The target is a bacterial dipeptidylpeptidase IV N-terminal domain-containing protein, or possibly one domain of it: MYNINYRRSDNHIEFLQSEEGTNKILIDDISSKPEVSPNGKKVIYLSPYEWEALSSLYLFDLETGENKELVGPSEEQFVPKYAIWIDDDHIAYTFAYAYGTISDGGNVYIYQISENRIHKVTDWDSKTQAVRIEYDGKVIKYEGVQYIDKEMNQYKEIDGELEIQLYLS

The starting design is a 75-residue minibinder: EVKVRRRYEFEFKVKDGELEKVLEAIKEFLKEIEKKAAEADAELRTQLTVDKDGRIRLFIRIDVDEEKEPLLFKL

Modelled complex:
Amino acid sequence: MYNINYRRSDNHIEFLQSEEGTNKILIDDISSKPEVSPNGKKVIYLSPYEWEALSSLYLFDLETGENKELVGPSEEQFVPKYAIWIDDDHIAYTFAYAYGTISDGGNVYIYQISENRIHKVTDWDSKTQAVRIEYDGKVIKYEGVQYIDKEMNQYKEIDGELEIQLYLS
Amino acid sequence: EVKVRRRYEFEFKVKDGELEKVLEAIKEFLKEIEKKAAEADAELRTQLTVDKDGRIRLFIRIDVDEEKEPLLFKL
Repeated sequence: MYNINYRRSDNHIEFLQSEEGTNKILIDDISSKPEVSPNGKKVIYLSPYEWEALSSLYLFDLETGENKELVGPSEEQFVPKYAIWIDDDHIAYTFAYAYGTISDGGNVYIYQISENRIHKVTDWDSKTQAVRIEYDGKVIKYEGVQYIDKEMNQYKEIDGELEIQLYLS
Repeated sequence: EVKVRRRYEFEFKVKDGELEKVLEAIKEFLKEIEKKAAEADAELRTQLTVDKDGRIRLFIRIDVDEEKEPLLFKL
């Protein structure tokens, strides 16, 4: 069984085995704050987590120490930028172009762990971006931006709700 | 309400002996940007990275209400 230490001095994750011997797994890159699953058995995190990075979404099993890449950069260089647990088998994430400073977010997706399957929840163009998401037990609530000019220098803040129960069966 | 997003990227290559001096100059520059952002009630985000070859990258993003953007460049 592993415990989590998030080193705030340099934003690195350590997984520490809690048996009498010490086994430590250091995640090499700067990473997002790890998020523990509802049942406490798994952790998600983004790594590397910085501007201009080709980030991936990882799943770490606290019982086995197994670390798995769930979603990596696409051929078009889109990456996961924000991720949350929906339940023990489903993760929601935003997927956005990795480079530049205009793509804080993007469309919302759901990853199903048991089936290794991705569902695309939204299908917006690049001017409409979910930046932060949360789950209230019924819907995904998002906050984001909607650019209103061609050069993407001007935007309005937006928010909304996404019906997702269809994807959880 | 319409917001304006301004984005700046600076890249410097410095010799090892000059790194601390350049970092101090960057800190002074960021103090001025912070003052102007505060005057305009703008959101400021920065990222500074330094690699082993002395390459410095600085990203600056400023988000401000459209009506307040002129305040960012007022002396």

The site has two sides. On one, the binder's first strand forms backbone hydrogen bonds with target Asn153 and Tyr155. On the other, its second and third strands cover a target loop carrying Glu50, Trp51 and Glu52. Binder Arg5 and Arg61 also form salt bridges with target Asp104. All structures described here, and every gain or loss in binding, are computed rather than measured. Each variant is compared with the parent sequence, meaning the best design up to that point.

## Variant 1: positions 2 and 7

With Val2 to Asp and Arg7 to Ala, predicted binding is weaker. In the parent sequence, the loop residue Val2 rests against target Ile148 and Lys156. Arg7, on the first strand, lies against target Thr101 and Ile102 and hydrogen-bonds to Asn153 and the Met152 backbone. Alanine cannot supply those side-chain bonds, a plausible cost, but the variant cannot be placed reliably on the target, so its contacts are unknown.

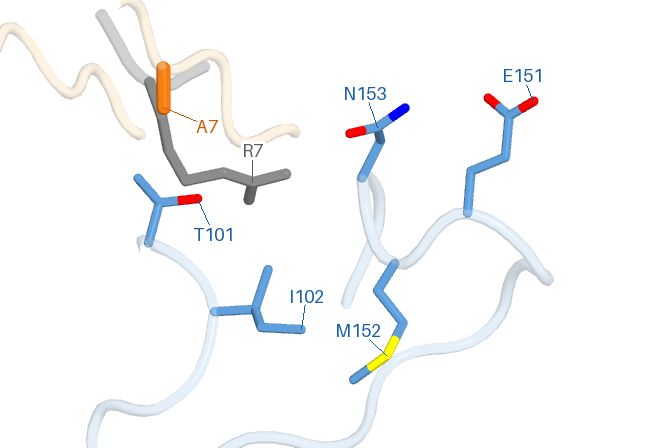
Arg7 to Ala near target Thr101, Ile102, Met152 and Asn153, with the old side chain gray, the new one orange and the target's residues blue. Only one of the repeated predictions is pictured each time, with dashes for its possible hydrogen bonds; the discussion ignores those that don't recur across predictions.

## Variant 2: positions 2 and 60

Val2 to Ile together with Ile60 to Lys gives weaker predicted binding. Ile2 still touches target Ile148 but trades Lys156 for Gln154, while binder Arg7 loses its hold on target Ile102, Met152 and Asn153. Position 60, on the third strand, has no consistent target contact before or after, so any effect of the lysine is probably indirect, perhaps through the binder's fold.

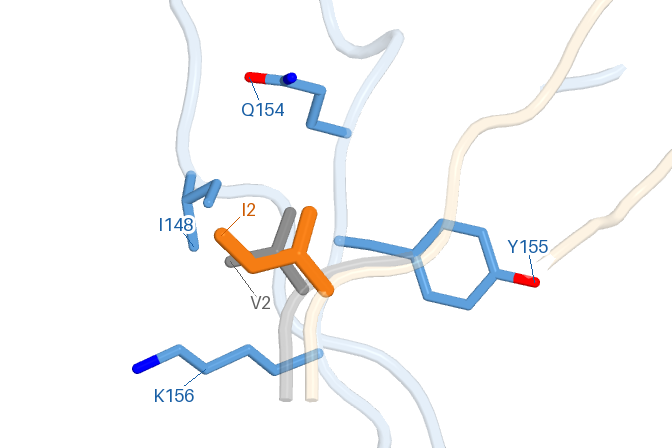
Val2 to Ile beside target Ile148, Gln154 and Lys156.

## Variant 3: positions 49 and 51

Thr49 to Ile and Asp51 to Lys, both on the second strand, make predicted binding much stronger. Neither original residue engages the target consistently. Now Ile49 lies against target Glu50 and Lys51 forms a salt bridge with it. Nonpolar contact and a complementary charge probably suit this glutamate, though the two contributions cannot be separated.

Binder Arg7 also gains a hydrogen bond to target Tyr147, and binder Gln47 one to the backbone of target Tyr49. Binder Glu9 ends up near the like charge of target Glu52. Both replacements are carried forward into the new parent sequence.

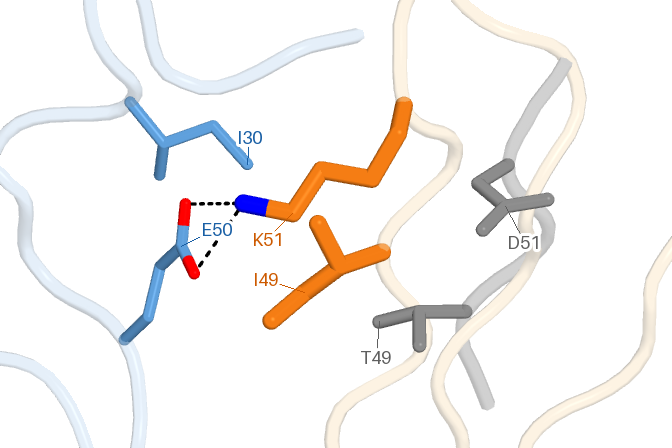
Thr49 to Ile and Asp51 to Lys with target Ile30 and Glu50.

## Variant 4: positions 49 and 59

After Ile49 to Lys and Phe59 to His, predicted binding is weaker. Lys49 only grazes target Glu50, despite their opposite charges. On the third strand, His59 keeps the phenylalanine's contacts with target Trp51 and Glu52 and adds a hydrogen bond to Glu52. That bond may not repay the loss of nonpolar surface at the two positions.

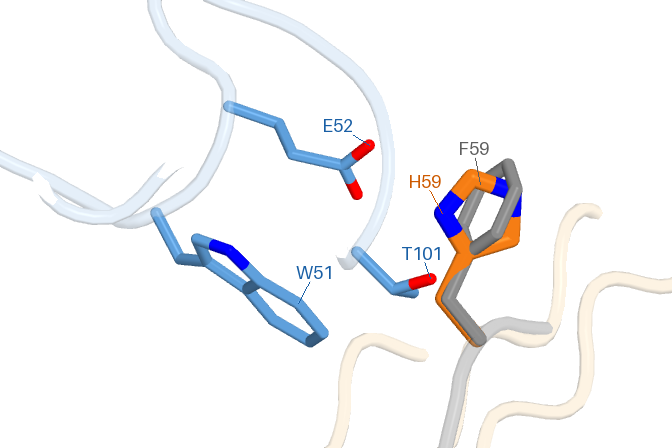
Phe59 to His near target Trp51, Glu52 and Thr101, with the old binder superimposed on the new pose.

## Variant 5: positions 49 and 63

Pairing Ile49 to Val with Asp63 to Asn leaves predicted binding much weaker. Val49 still meets target Glu50 and also reaches Ile30. Asn63, on the third strand, touches and hydrogen-bonds to target Tyr155 as the aspartate does. Binder Arg7 loses its bond to the target Met152 backbone, but these modest changes do not explain so large a drop.

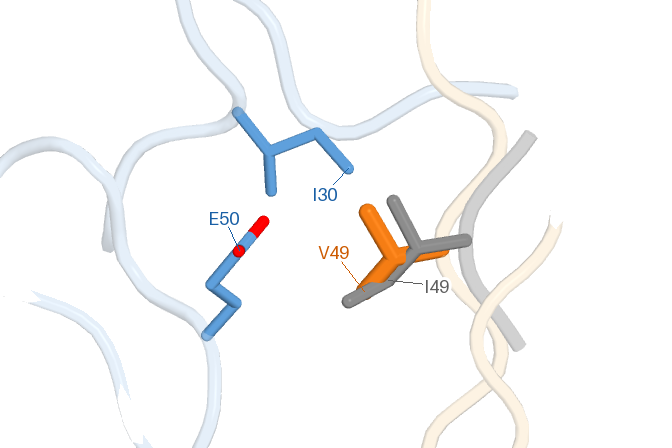
Ile49 to Val beside target Ile30 and Glu50.

## Variant 6: positions 57 and 63

This variant carries Arg57 to Tyr and Asp63 to Pro, and its predicted binding is much weaker. In the parent sequence, these third-strand residues provide a salt bridge to target Glu50 and a hydrogen bond to target Tyr155, respectively. No dependable binding arrangement emerges for the variant. Tyrosine lacks the positive charge and proline tends to disrupt strands, so either could contribute.

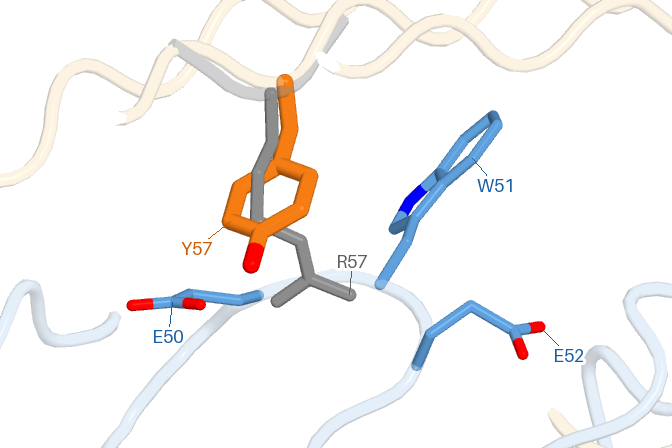
Arg57 to Tyr near target Glu50, Trp51 and Glu52, with the variant overlaid on the earlier design's pose.

## Variant 7: positions 49 and 59

When Ile49 to Arg accompanies Phe59 to Glu, predicted binding is much weaker. Arg49 forms a salt bridge with target Glu52 in place of the isoleucine's contact with Glu50, and binder Lys51 loses its bridge to Glu50. Glu59 stays against target Trp51 and Glu52 but puts a negative charge beside the latter. Repulsion and the looser hold on Glu50 are both likely costs.

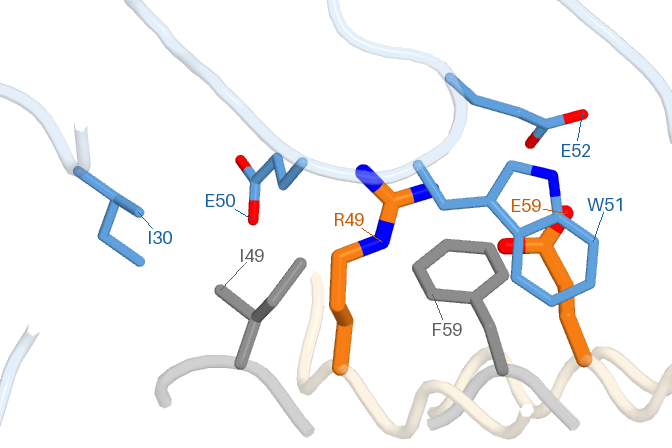
Phe59 to Glu and Ile49 to Arg with target Ile30, Glu50, Trp51 and Glu52.

## Variant 8: positions 3 and 47

Lys3 to Tyr and Gln47 to Phe yield much weaker predicted binding. On the first strand, Tyr3 retains the backbone pairing with target Tyr155 and the contact with Glu157, but offers that acid no positive charge. On the second, Phe47 touches target Trp51 and Glu52 but cannot reproduce the glutamine's hydrogen bonds to the backbone of target Tyr49 and Trp51. Aromatic bulk seems a poor exchange for polar chemistry at one or both positions.

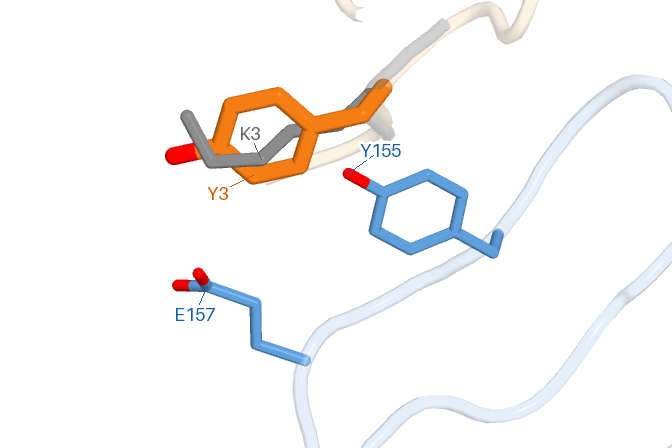
Lys3 to Tyr beside target Tyr155 and Glu157.

## Variant 9: positions 2 and 66

The replacements are Val2 to Asp and Glu66 to Tyr; predicted binding is much weaker. Asp2 keeps contact with target Ile148 but not Lys156. Tyr66, in the second helix, leans on target Gln154 without the glutamate's hydrogen bond. A charge beside nonpolar Ile148 may be unfavorable, which also fits variant 1, although Asp2 is never tested alone.

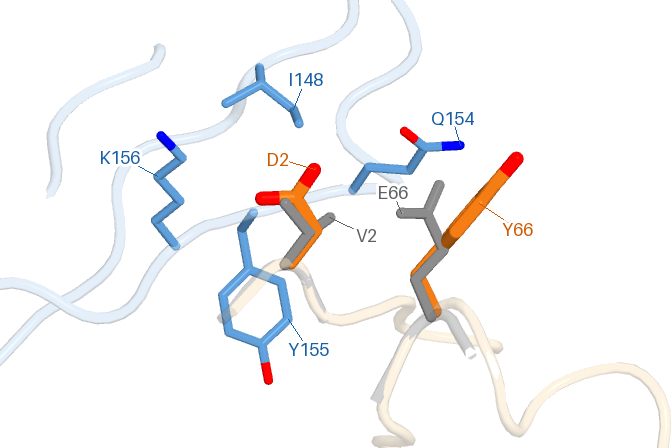
Val2 to Asp and Glu66 to Tyr with target Ile148, Gln154 and Lys156.

## Variant 10: positions 59 and 61

Combining Phe59 to Met with Arg61 to Lys makes predicted binding weaker. Met59 touches target Trp51 but no longer Glu52, while Lys61, further along the third strand, preserves the Trp51 contact and the salt bridge to target Asp104. Binder Arg5, however, loses its backbone pairing with target Asn153 and its contact with Tyr155. Even conservative replacements may therefore unsettle another strand.

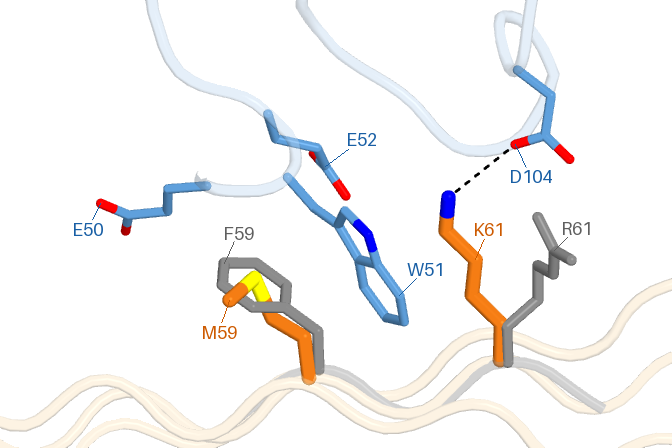
Arg61 to Lys and Phe59 to Met with target Trp51, Glu52 and Asp104.

## Variant 11: positions 5 and 49

For Arg5 to His plus Ile49 to Arg, predicted binding is weaker. His5 maintains the first strand's backbone pairing with target Asn153 but gives up the salt bridge to Asp104 and the hydrogen bond to Tyr147, probably because it is shorter and mostly uncharged. Arg49 bridges to target Glu50 while binder Lys51 stops doing so, suggesting that one charge pair merely displaces another.

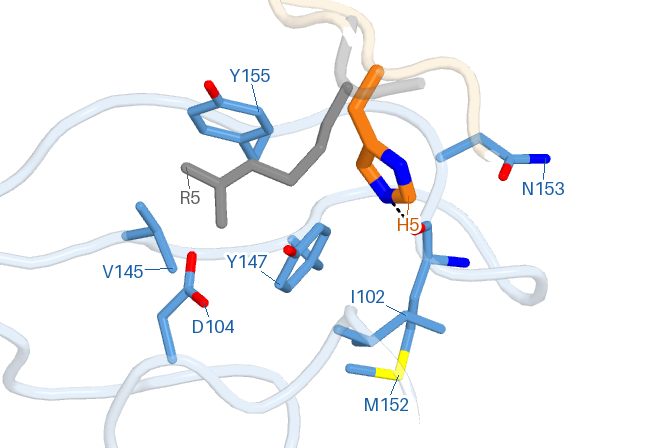
Arg5 to His among target Asp104, Tyr147, Met152, Asn153 and Tyr155.

## Variant 12: positions 47 and 61

Gln47 to Arg and Arg61 to Leu result in weaker predicted binding. Arg47 gains a salt bridge to target Glu50 and still bonds to the Trp51 backbone, but not to that of target Tyr49. Binder Ile49 also loses touch with Glu50. Leu61 sits against target Trp51 and Thr101 but cannot pair with Asp104. The new bridge apparently fails to offset these losses.

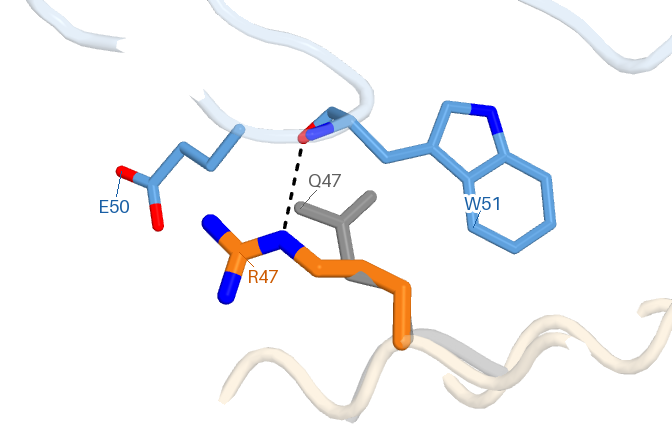
Gln47 to Arg near target Glu50 and Trp51, with the old binder superimposed on the new pose.

## Variant 13: positions 5 and 59

With Arg5 to Asn and Phe59 to Met, the design has weaker predicted binding. Asn5 hydrogen-bonds to the backbone of target Met152 and Asn153 but lacks the arginine's links to Asp104, Tyr147 and Tyr155. Met59 keeps both target Trp51 and Glu52 in reach this time, while binder Lys51 loses its bridge to target Glu50. As in variant 11, length and charge at position 5 may matter, though the methionine could share responsibility.

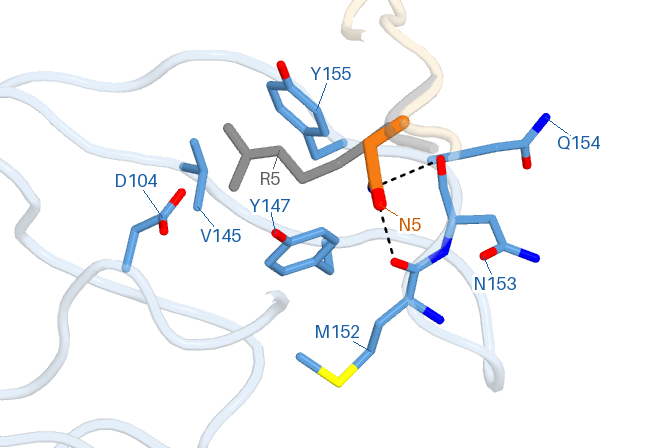
Arg5 to Asn among target Asp104, Tyr147, Met152, Asn153 and Tyr155.

## Variant 14: positions 3 and 57

Following Lys3 to Val and Arg57 to His, predicted binding is much weaker. Val3 holds the backbone pairing with target Tyr155 but no longer reaches Glu157. His57 loses the salt bridge to target Glu50 and finds no lasting contact instead. Each replacement removes a positive charge near a target acid, a likely source of the decline.

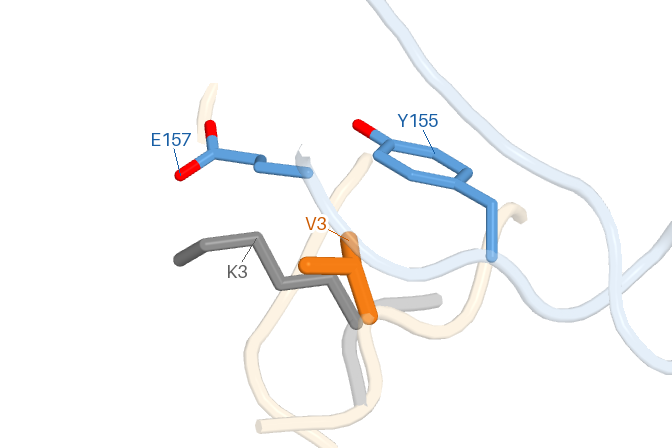
Lys3 to Val beside target Tyr155 and Glu157.

## Variant 15: positions 3 and 57

Lys3 to His with Arg57 to Tyr also gives much weaker predicted binding. His3 retains the lysine's contacts with target Tyr155 and Glu157, whereas Tyr57 does not engage the target consistently. Target Glu50 loses its salt bridges from both binder positions 51 and 57. Every variant lacking Arg57 fares much worse, which suggests that its charge matters, although each carries another replacement.

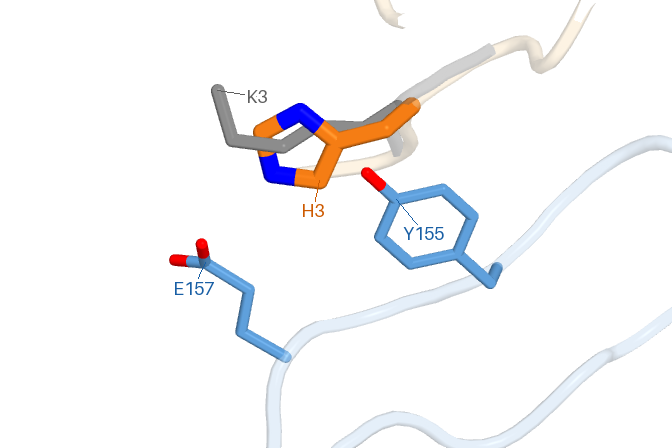
Lys3 to His beside target Tyr155 and Glu157.

## Variant 16: positions 9 and 46

With Glu9 to Lys and Thr46 to Tyr, predicted binding is stronger. On the first strand, Glu9 places a like charge near target Glu52, whereas Lys9 lies against that residue and forms a salt bridge. On the second, Tyr46 just brushes target Trp51, where threonine has no regular contact. Binder Arg57 gains a hydrogen bond to the target Trp51 backbone. Turning repulsion into attraction is a plausible explanation, but neither replacement is tested alone, and both are kept.

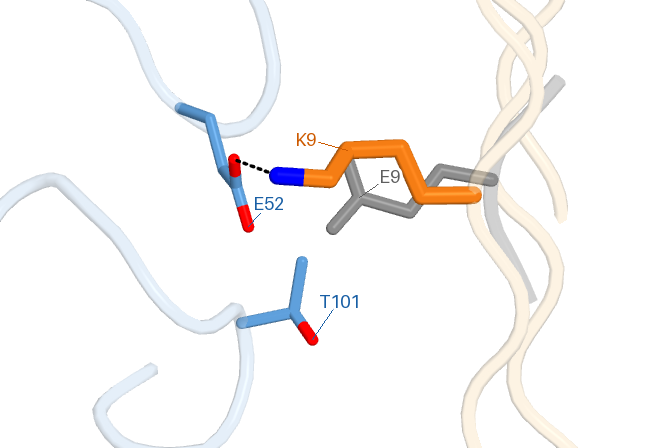
Glu9 to Lys near target Glu52 and Thr101.

## The resulting design

Variant 16 is the best overall, combining Glu9 to Lys, Thr46 to Tyr, Thr49 to Ile and Asp51 to Lys. Its predicted binding is much stronger than the starting design's, and its interface is modelled with confidence.

Its sequence is: EVKVRRRYKFEFKVKDGELEKVLEAIKEFLKEIEKKAAEADAELRYQLIVKKDGRIRLFIRIDVDEEKEPLLFKL

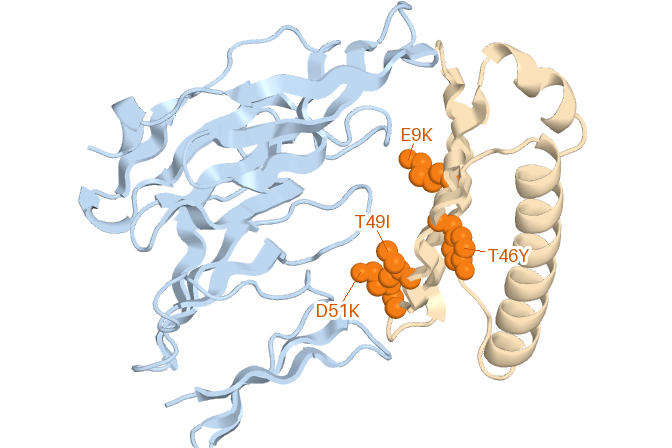
The whole final complex, with the target pale blue, the binder pale orange and side chains that differ from the start as orange spheres.

## What the target favors

The predictions favor a binder that pairs its first strand with target Asn153 and Tyr155 and meets the target's acids with long, positive side chains. Binder Lys51 and Arg57 serve target Glu50, binder Lys9 serves Glu52, and binder Arg5 and Arg61 serve Asp104. Binder Lys3 lies beside target Glu157.

They also favor nonpolar binder residues at three places: Val2 against target Ile148, Ile49 against target Glu50, and Phe59 against target Trp51. Hydrogen-bonding side chains complete the interface, with binder Gln47 holding the loop backbone, Arg7 reaching target Tyr147, Met152 and Asn153, and Asp63 meeting target Tyr155.

Because replacements come in pairs, these preferences are inferences. The predictions argue against acids at binder positions 2, 9, 51 and 59, against removing positive charge at 3, 5, 7, 57 or 61, and against proline in the third strand. They also discourage positive charge at 47 or 49, where new salt bridges, when they form, come with the loss of existing contacts.